# Changing a minibinder against a DUF192 protein, one residue at a time

The target was a bacterial DUF192 domain-containing protein.

Target sequence: MTKQIFGLWLTLLSIAACAAPAQLDFPQAQLQIAGSRIVVQLADTPELRERGLMFQQSADPGMLLLYPAPRMISLWMRNTDLSLDVAFIDEQWQIMSIKPLQPLDETPVSAPAAAIAALEMPRGWFAERQIKAGDKLQLLK

Starting minibinder: DSLEKGMEKAKEKLEKEYPDATLLSIDAFEDQDENGEERTYFRLIFKDKDGILFPAFAKNENQ

All structures and outcomes here came from computational prediction, and none was tested by experiment.

## Candidate 1

The starting design served as the reference, the best binder so far. The first change was aspartate 31 to phenylalanine, in its first strand, where the aspartate had formed salt bridges with the target's Arg49 and Arg71 and rested against Pro46 and Pro68.

Predicted binding deteriorated sharply. The binder adopted a different pose, with Phe31 against the target's Glu106 and Thr107. An uncharged ring cannot pair with arginines, which probably cost the original pose an anchor.

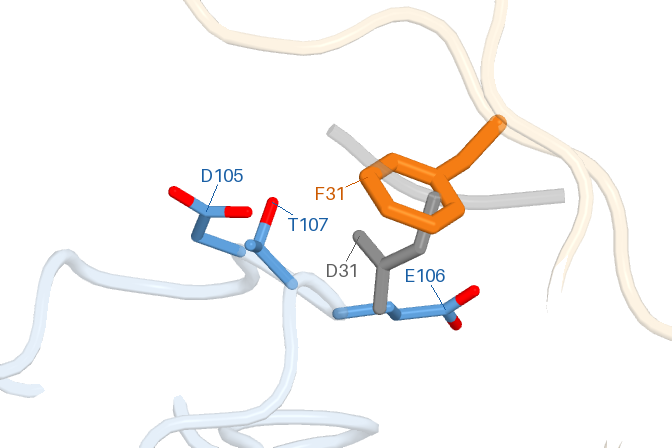
Aspartate 31 to phenylalanine near target Asp105, Glu106 and Thr107, with the old side chain in gray, the new one in orange and target residues in blue. Here and below, any dashes link polar atoms that lie close in one sampled model; the text counts only contacts that most of the models share.

## Candidate 2

Glutamate 34 to lysine reversed a charge in a binder loop that only grazed the target's Ala69 and Pro70.

The change was binding-neutral in the prediction, and the reference stayed. Lys34 leaned on Pro70, but neither that contact nor the sign of the charge seemed to matter much.

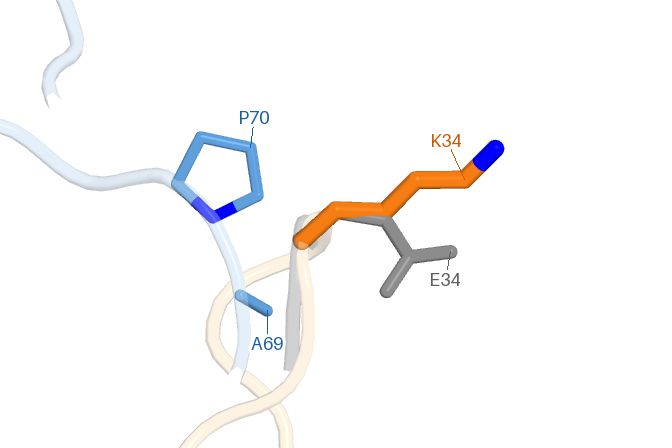
Glutamate 34 to lysine, with target Ala69 and Pro70.

## Candidate 3

Aspartate 20 to asparagine altered a binder loop residue that had no consistent contact with the target.

The modelled complex was about as stable as before, so the change was set aside. Asn20 also stayed clear of the target, which suggested that this charge contributed little.

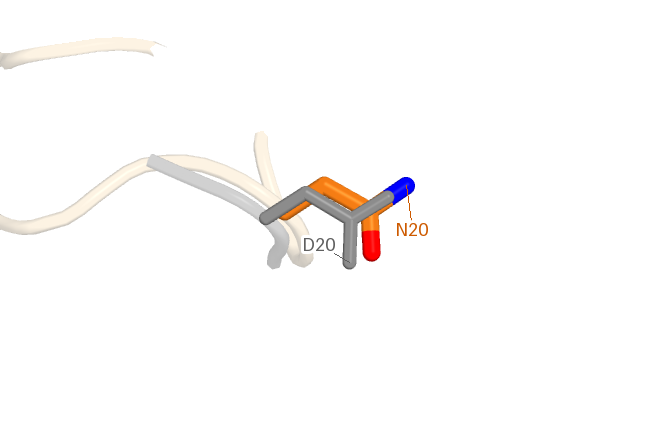
Aspartate 20 to asparagine, with no target residue close enough to draw.

## Candidate 4

Aspartate 31 to tyrosine put a ring with a hydroxyl group in place of the binder's partner for target Arg49 and Arg71.

Computed binding fell far below the reference, and no reliable pose emerged. A hydroxyl can form hydrogen bonds, but it was apparently no substitute for a compact, negatively charged carboxylate.

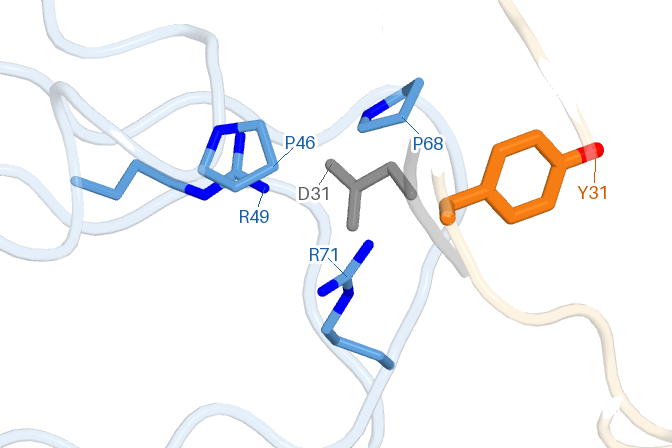
Aspartate 31 to tyrosine, laid onto the reference pose beside target Pro46, Arg49, Pro68 and Arg71.

## Candidate 5

Phenylalanine 57 to leucine changed the binder's third strand, where the ring had nestled against the target's Asp44, Leu66, Tyr67 and Pro68.

This was predicted to hinder binding and was dropped. Leu57 merely brushed Asp44, while the binder's Phe29, Ile52 and Pro55 lost contact with target Pro68, Gln30 and Leu139, respectively. Leucine is hydrophobic too, but it probably lacked the reach and flat face to fill this site.

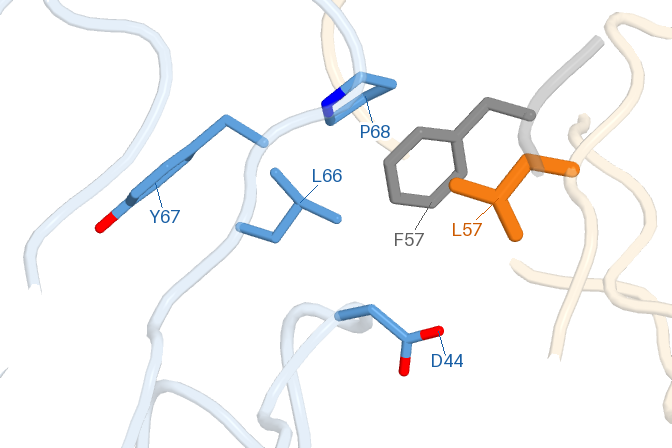
Phenylalanine 57 to leucine, with target Asp44, Leu66, Tyr67 and Pro68.

## Candidate 6

Glutamate 30 to arginine reversed a charge in the binder's first strand, at a position in light contact with target Pro46.

The predicted complex was less stable, and the reference stood. Arg30 touched Pro46 just as lightly, and the binder's Arg43 gained a contact with target Thr45. Those contacts did not explain the decline, though added positive charge may have been unwelcome on a strand that approached two target arginines.

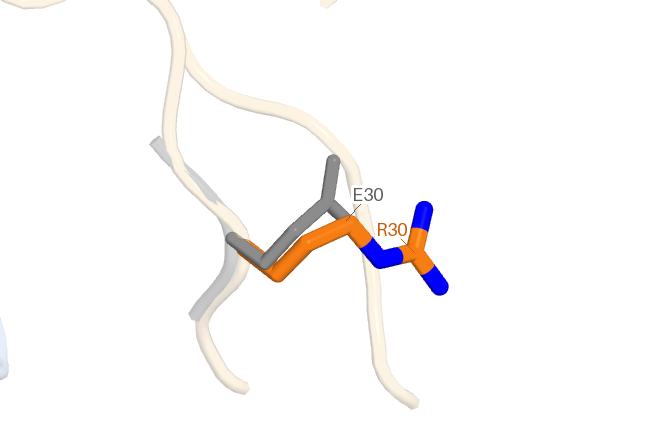
Glutamate 30 to arginine, with no target residue near enough to show.

## Candidate 7

Phenylalanine 57 to tyrosine added a hydroxyl to the binder ring that sat against target Asp44, Leu66, Tyr67 and Pro68.

Modelled binding weakened, so phenylalanine stayed. Tyr57 hydrogen-bonded to Asp44 and still met Leu66, but no longer packed against Tyr67 or Pro68. The binder's Phe29 also lost target Pro46 and Pro68, and its Pro55 lost Leu139. Accommodating the hydroxyl seemed to cost more in packing than the hydrogen bond repaid.

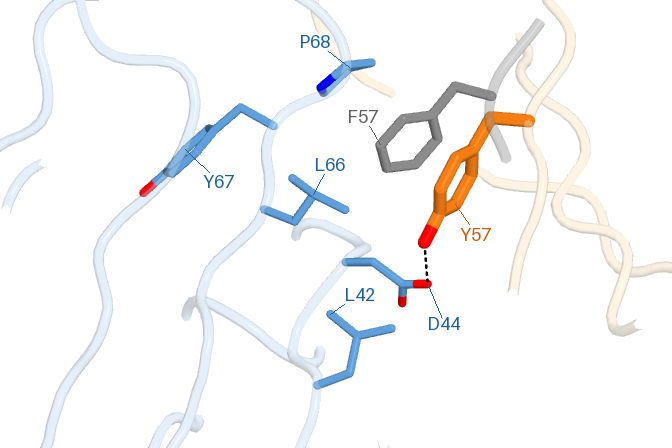
Phenylalanine 57 to tyrosine, with target Leu42, Asp44, Leu66, Tyr67 and Pro68.

## Candidate 8

Arginine 43 to glutamine changed the binder's second strand, where the arginine had lain against target Asp44 and formed a salt bridge with it.

The change severely hindered predicted binding, leaving the binder without a dependable pose. Glutamine is polar but shorter and neutral, so the missing charge pair was the likely cause.

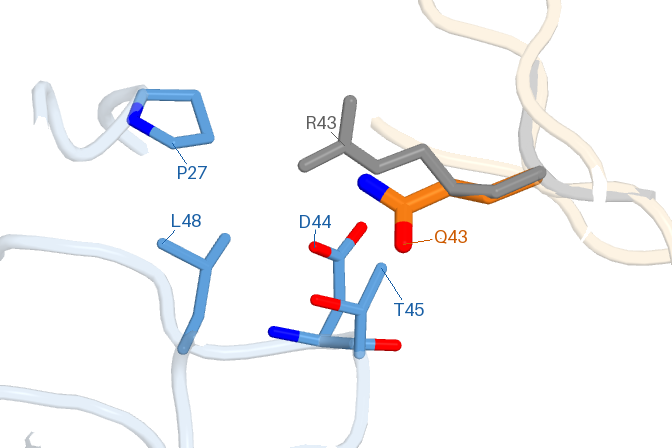
Arginine 43 to glutamine, laid onto the reference pose near target Pro27, Asp44, Thr45 and Leu48.

## Candidate 9

Isoleucine 45 to valine trimmed one carbon from a second-strand binder residue with no lasting target contact.

The computed complex was comparably stable, and the reference was unchanged. Val45 made no steady contact either. Both residues are beta-branched and suit strands, which may explain the tolerance.

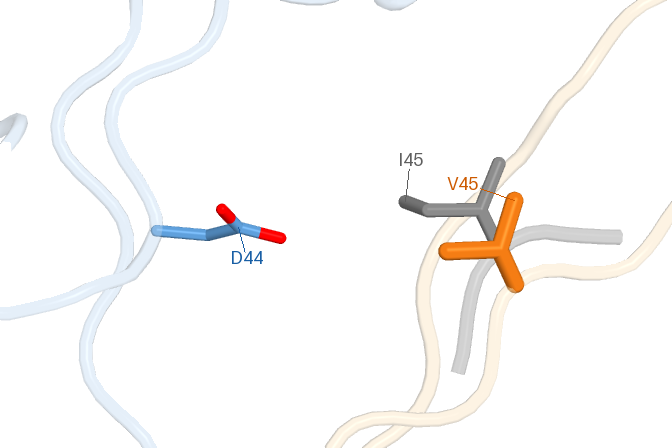
Isoleucine 45 to valine, with target Asp44.

## Candidate 10

Tyrosine 41 to lysine replaced a ring in the binder's second strand that had rested on target Pro68.

Predicted binding deteriorated greatly, and the binder could not be placed with confidence. Aromatic faces stack well against proline. A flexible lysine probably gave up that fit, while also bringing positive charge toward the loop carrying target Arg71.

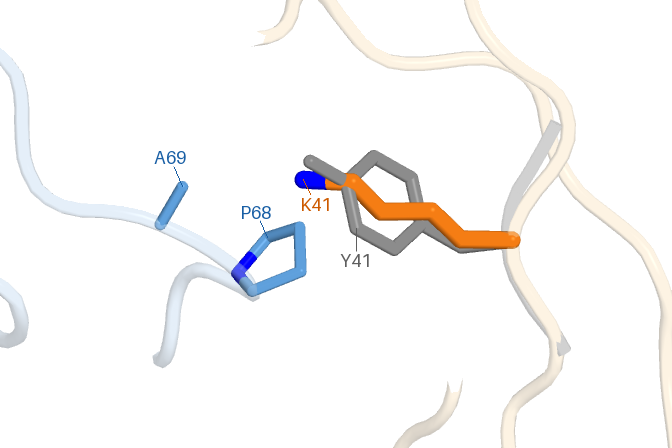
Tyrosine 41 to lysine, laid onto the reference pose beside target Pro68 and Ala69.

## Candidate 11

Proline 55 to glycine removed a third-strand binder side chain that had packed against the target's Leu42 and Leu139.

This hindered binding in the model and was not kept. The pose shifted, with Gly55 only skimming target Gln28, Leu42 and Asp44. The binder's Tyr18 lost target Lys141, and its Phe29 lost Pro68. Proline likely supplied both a nonpolar surface for the leucines and a rigid backbone, and glycine offers neither.

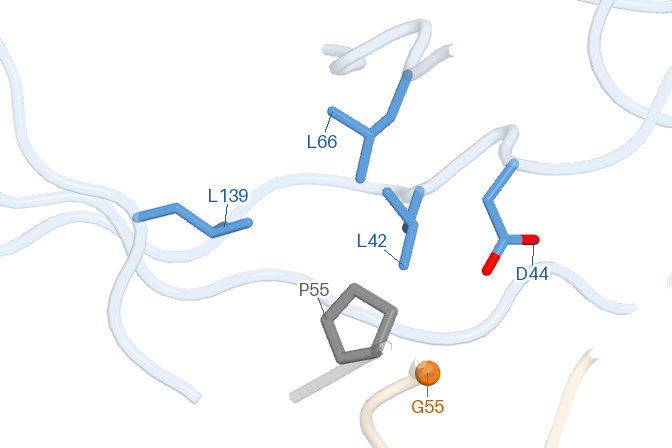
Proline 55 to glycine, with target Leu42, Asp44, Leu66 and Leu139.

## Candidate 12

Leucine 53 to glutamate introduced a charge in the binder's third strand, at a position on the fringe of target Gln28.

The complex was predicted to be more stable, and this candidate became the reference. Glu53 touched Gln28 as faintly as leucine had, so contacts did not account for the gain. A polar side chain may simply have suited this peripheral position better.

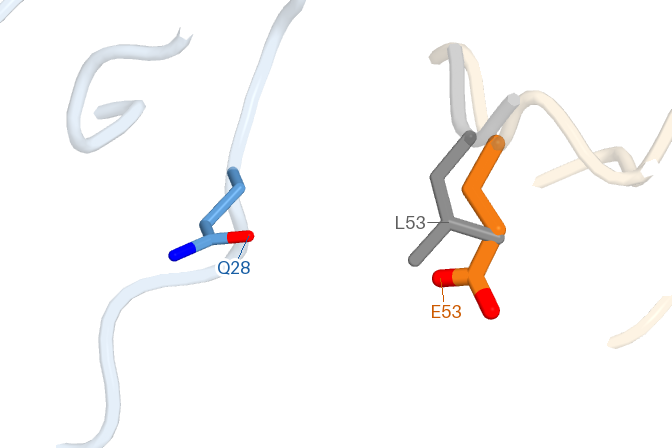
Leucine 53 to glutamate, with target Gln28.

## Candidate 13

Aspartate 27 to tyrosine, made on the binder carrying Glu53, enlarged a first-strand residue that had no regular contact with the target.

Computed binding improved, and Tyr27 joined Glu53 in the reference. The ring reached target Thr45, which the binder's Phe29 also touched, plausibly widening that packed surface. Removing a negative charge near target Glu47 may have helped too.

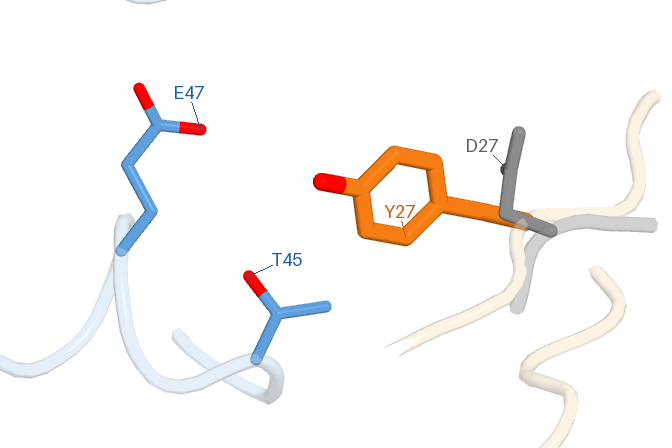
Aspartate 27 to tyrosine, with target Thr45 and Glu47.

## Candidate 14

Glutamate 30 to glutamine neutralized the binder residue that grazed target Pro46, with little change in shape.

The prediction was essentially binding-neutral, and glutamate stayed. The glancing contact persisted. The negative charge thus seemed dispensable, and arginine's earlier penalty more likely came from its positive charge or its bulk.

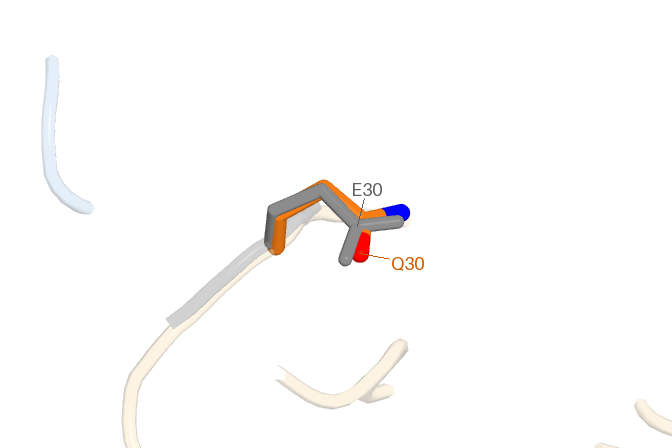
Glutamate 30 to glutamine, with no target residue close enough to appear.

## Candidate 15

Aspartate 48 to glutamine lengthened and neutralized a second-strand binder residue that just reached Lys141, the last residue of the target sequence.

The modelled complex gained stability, and this became the reference, keeping Tyr27 and Glu53. Gln48 packed against Lys141, and the binder's Ile52 traded target Gln30 for Lys141 as well. Aspartate might seem the natural partner for a lysine, but it had formed no salt bridge, and glutamine's extra reach was apparently more useful.

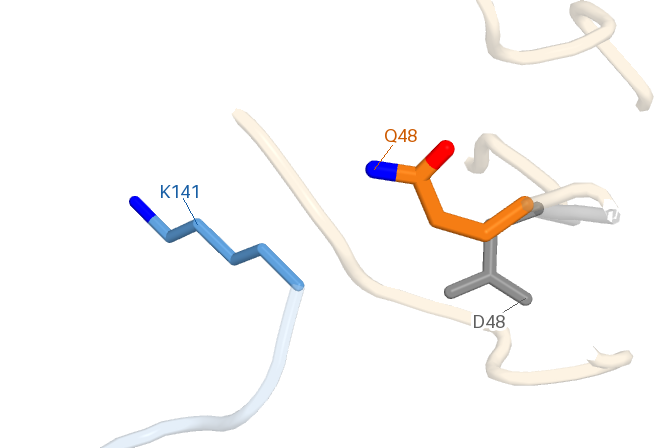
Aspartate 48 to glutamine, with target Lys141.

## Candidate 16

Glutamate 34 to aspartate kept the charge but shortened the binder loop residue that now brushed only target Ala69.

Predicted binding dropped steeply, and the change was discarded. Asp34 actually gained a salt bridge with target Arg71, so its contacts offered no direct explanation. It may have competed with the binder's Asp31 for that arginine or reshaped the loop. Since lysine had been tolerated earlier, glutamate itself was probably not essential.

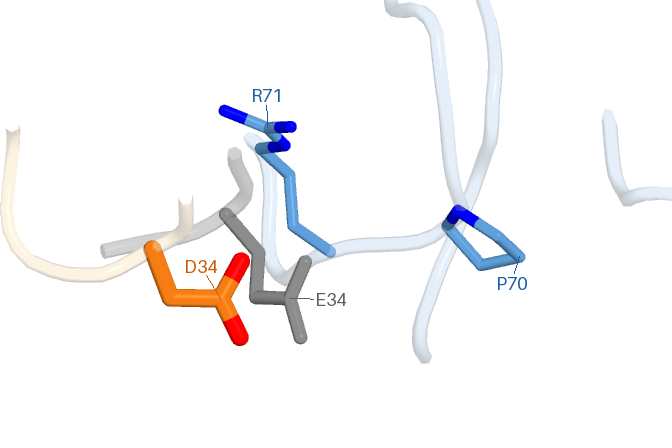
Glutamate 34 to aspartate, with target Pro70 and Arg71.

## Candidate 17

Aspartate 31 to phenylalanine was next made on the binder carrying Tyr27, Gln48 and Glu53. The aspartate still paired with target Arg49 and Arg71 and touched Pro46 and Pro68.

The change was predicted to hinder binding badly, and no convincing pose was found. The gains elsewhere apparently could not make up for losing those salt bridges.

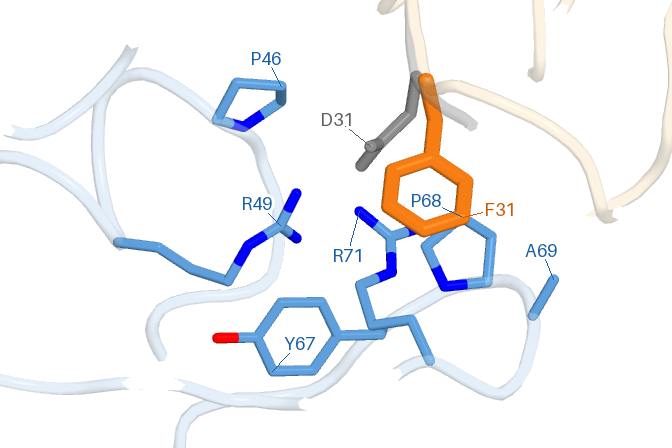
Aspartate 31 to phenylalanine, laid onto the reference pose near target Pro46, Arg49, Pro68 and Arg71.

## Candidate 18

Phenylalanine 57 to alanine left a methyl group where the binder's ring had met target Asp44, Leu66, Tyr67 and Pro68.

The computed complex was far less stable, and the reference held. Ala57 scarcely reached Pro68. The binder also lost Tyr27's packing on target Thr45, along with Gln48's packing and Tyr18's hydrogen bond at Lys141. Such scattered losses suggested that the ring helped seat the whole binder.

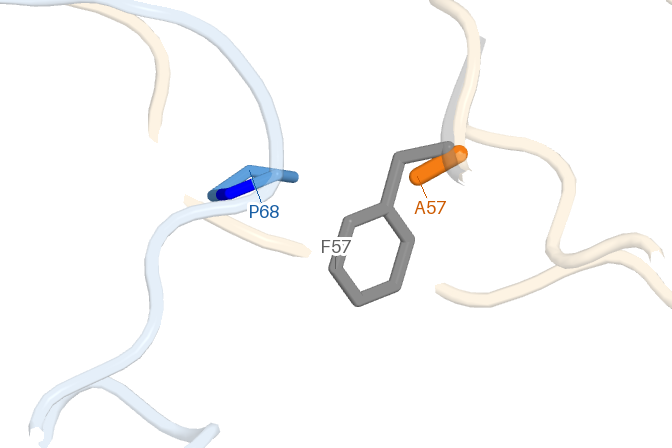
Phenylalanine 57 to alanine, with target Pro68.

## Candidate 19

Glutamine 32 to lysine added a positive charge in the binder's first strand, at a residue joined to target Arg71 by a backbone hydrogen bond.

Modelled binding deteriorated substantially, and the change was dropped. The hydrogen bond survived and Lys32 packed on target Pro46, but the pose moved. The binder's Ile45, Gln48 and Glu53 made new contacts with target Gln138 or Lys141, while its Tyr18 lost Lys141 and its Tyr27 lost Thr45. Repulsion from the target's arginines may have driven the shift.

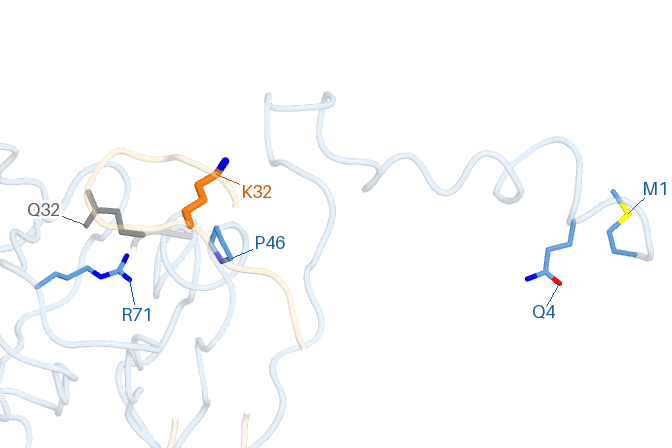
Glutamine 32 to lysine, with target Met1, Gln4, Pro46 and Arg71.

## What the predictions favor for this target

The best design was candidate 15, which combined leucine 53 to glutamate, aspartate 27 to tyrosine and aspartate 48 to glutamine. Its predicted binding was far better than the starting design's, and its interface was modelled with confidence.

Final minibinder: DSLEKGMEKAKEKLEKEYPDATLLSIYAFEDQDENGEERTYFRLIFKQKDGIEFPAFAKNENQ

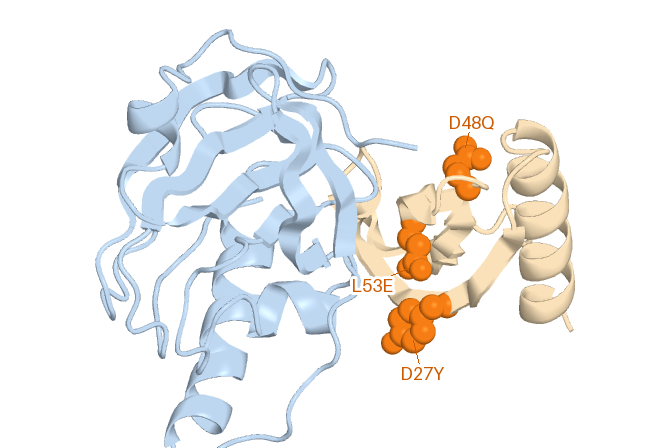
The final complex, with the target in pale blue, the binder in pale orange and the side chains that differ from the start as orange spheres.

The predictions favored opposite charges at two sites: the binder's Asp31 against target Arg49 and Arg71, and its Arg43 against target Asp44. They also favored aromatic rings around target Pro68, supplied by the binder's Phe29, Tyr41 and Phe57. Position 57 was especially particular, with phenylalanine beating leucine, tyrosine and alanine. The binder's rigid, nonpolar Pro55 suited target Leu42 and Leu139.

Toward the edges, the predictions preferred a tyrosine at binder position 27 to reach target Thr45, a glutamate at 53, and a glutamine at 48 to join Tyr18, Ile52 and Phe54 around target Lys141. Those last three binder residues, like Phe29, were never varied, so their roles rested on modelled contacts alone.

The changes to avoid, by these predictions, were rings at binder position 31, loss of the charge at 43, glycine at 55, aspartate at 34, and positive side chains at 30, 32 or 41. A new hydrogen bond or salt bridge was no guarantee of better predicted binding, and the favored changes all left the central charge pairs and aromatic packing in place.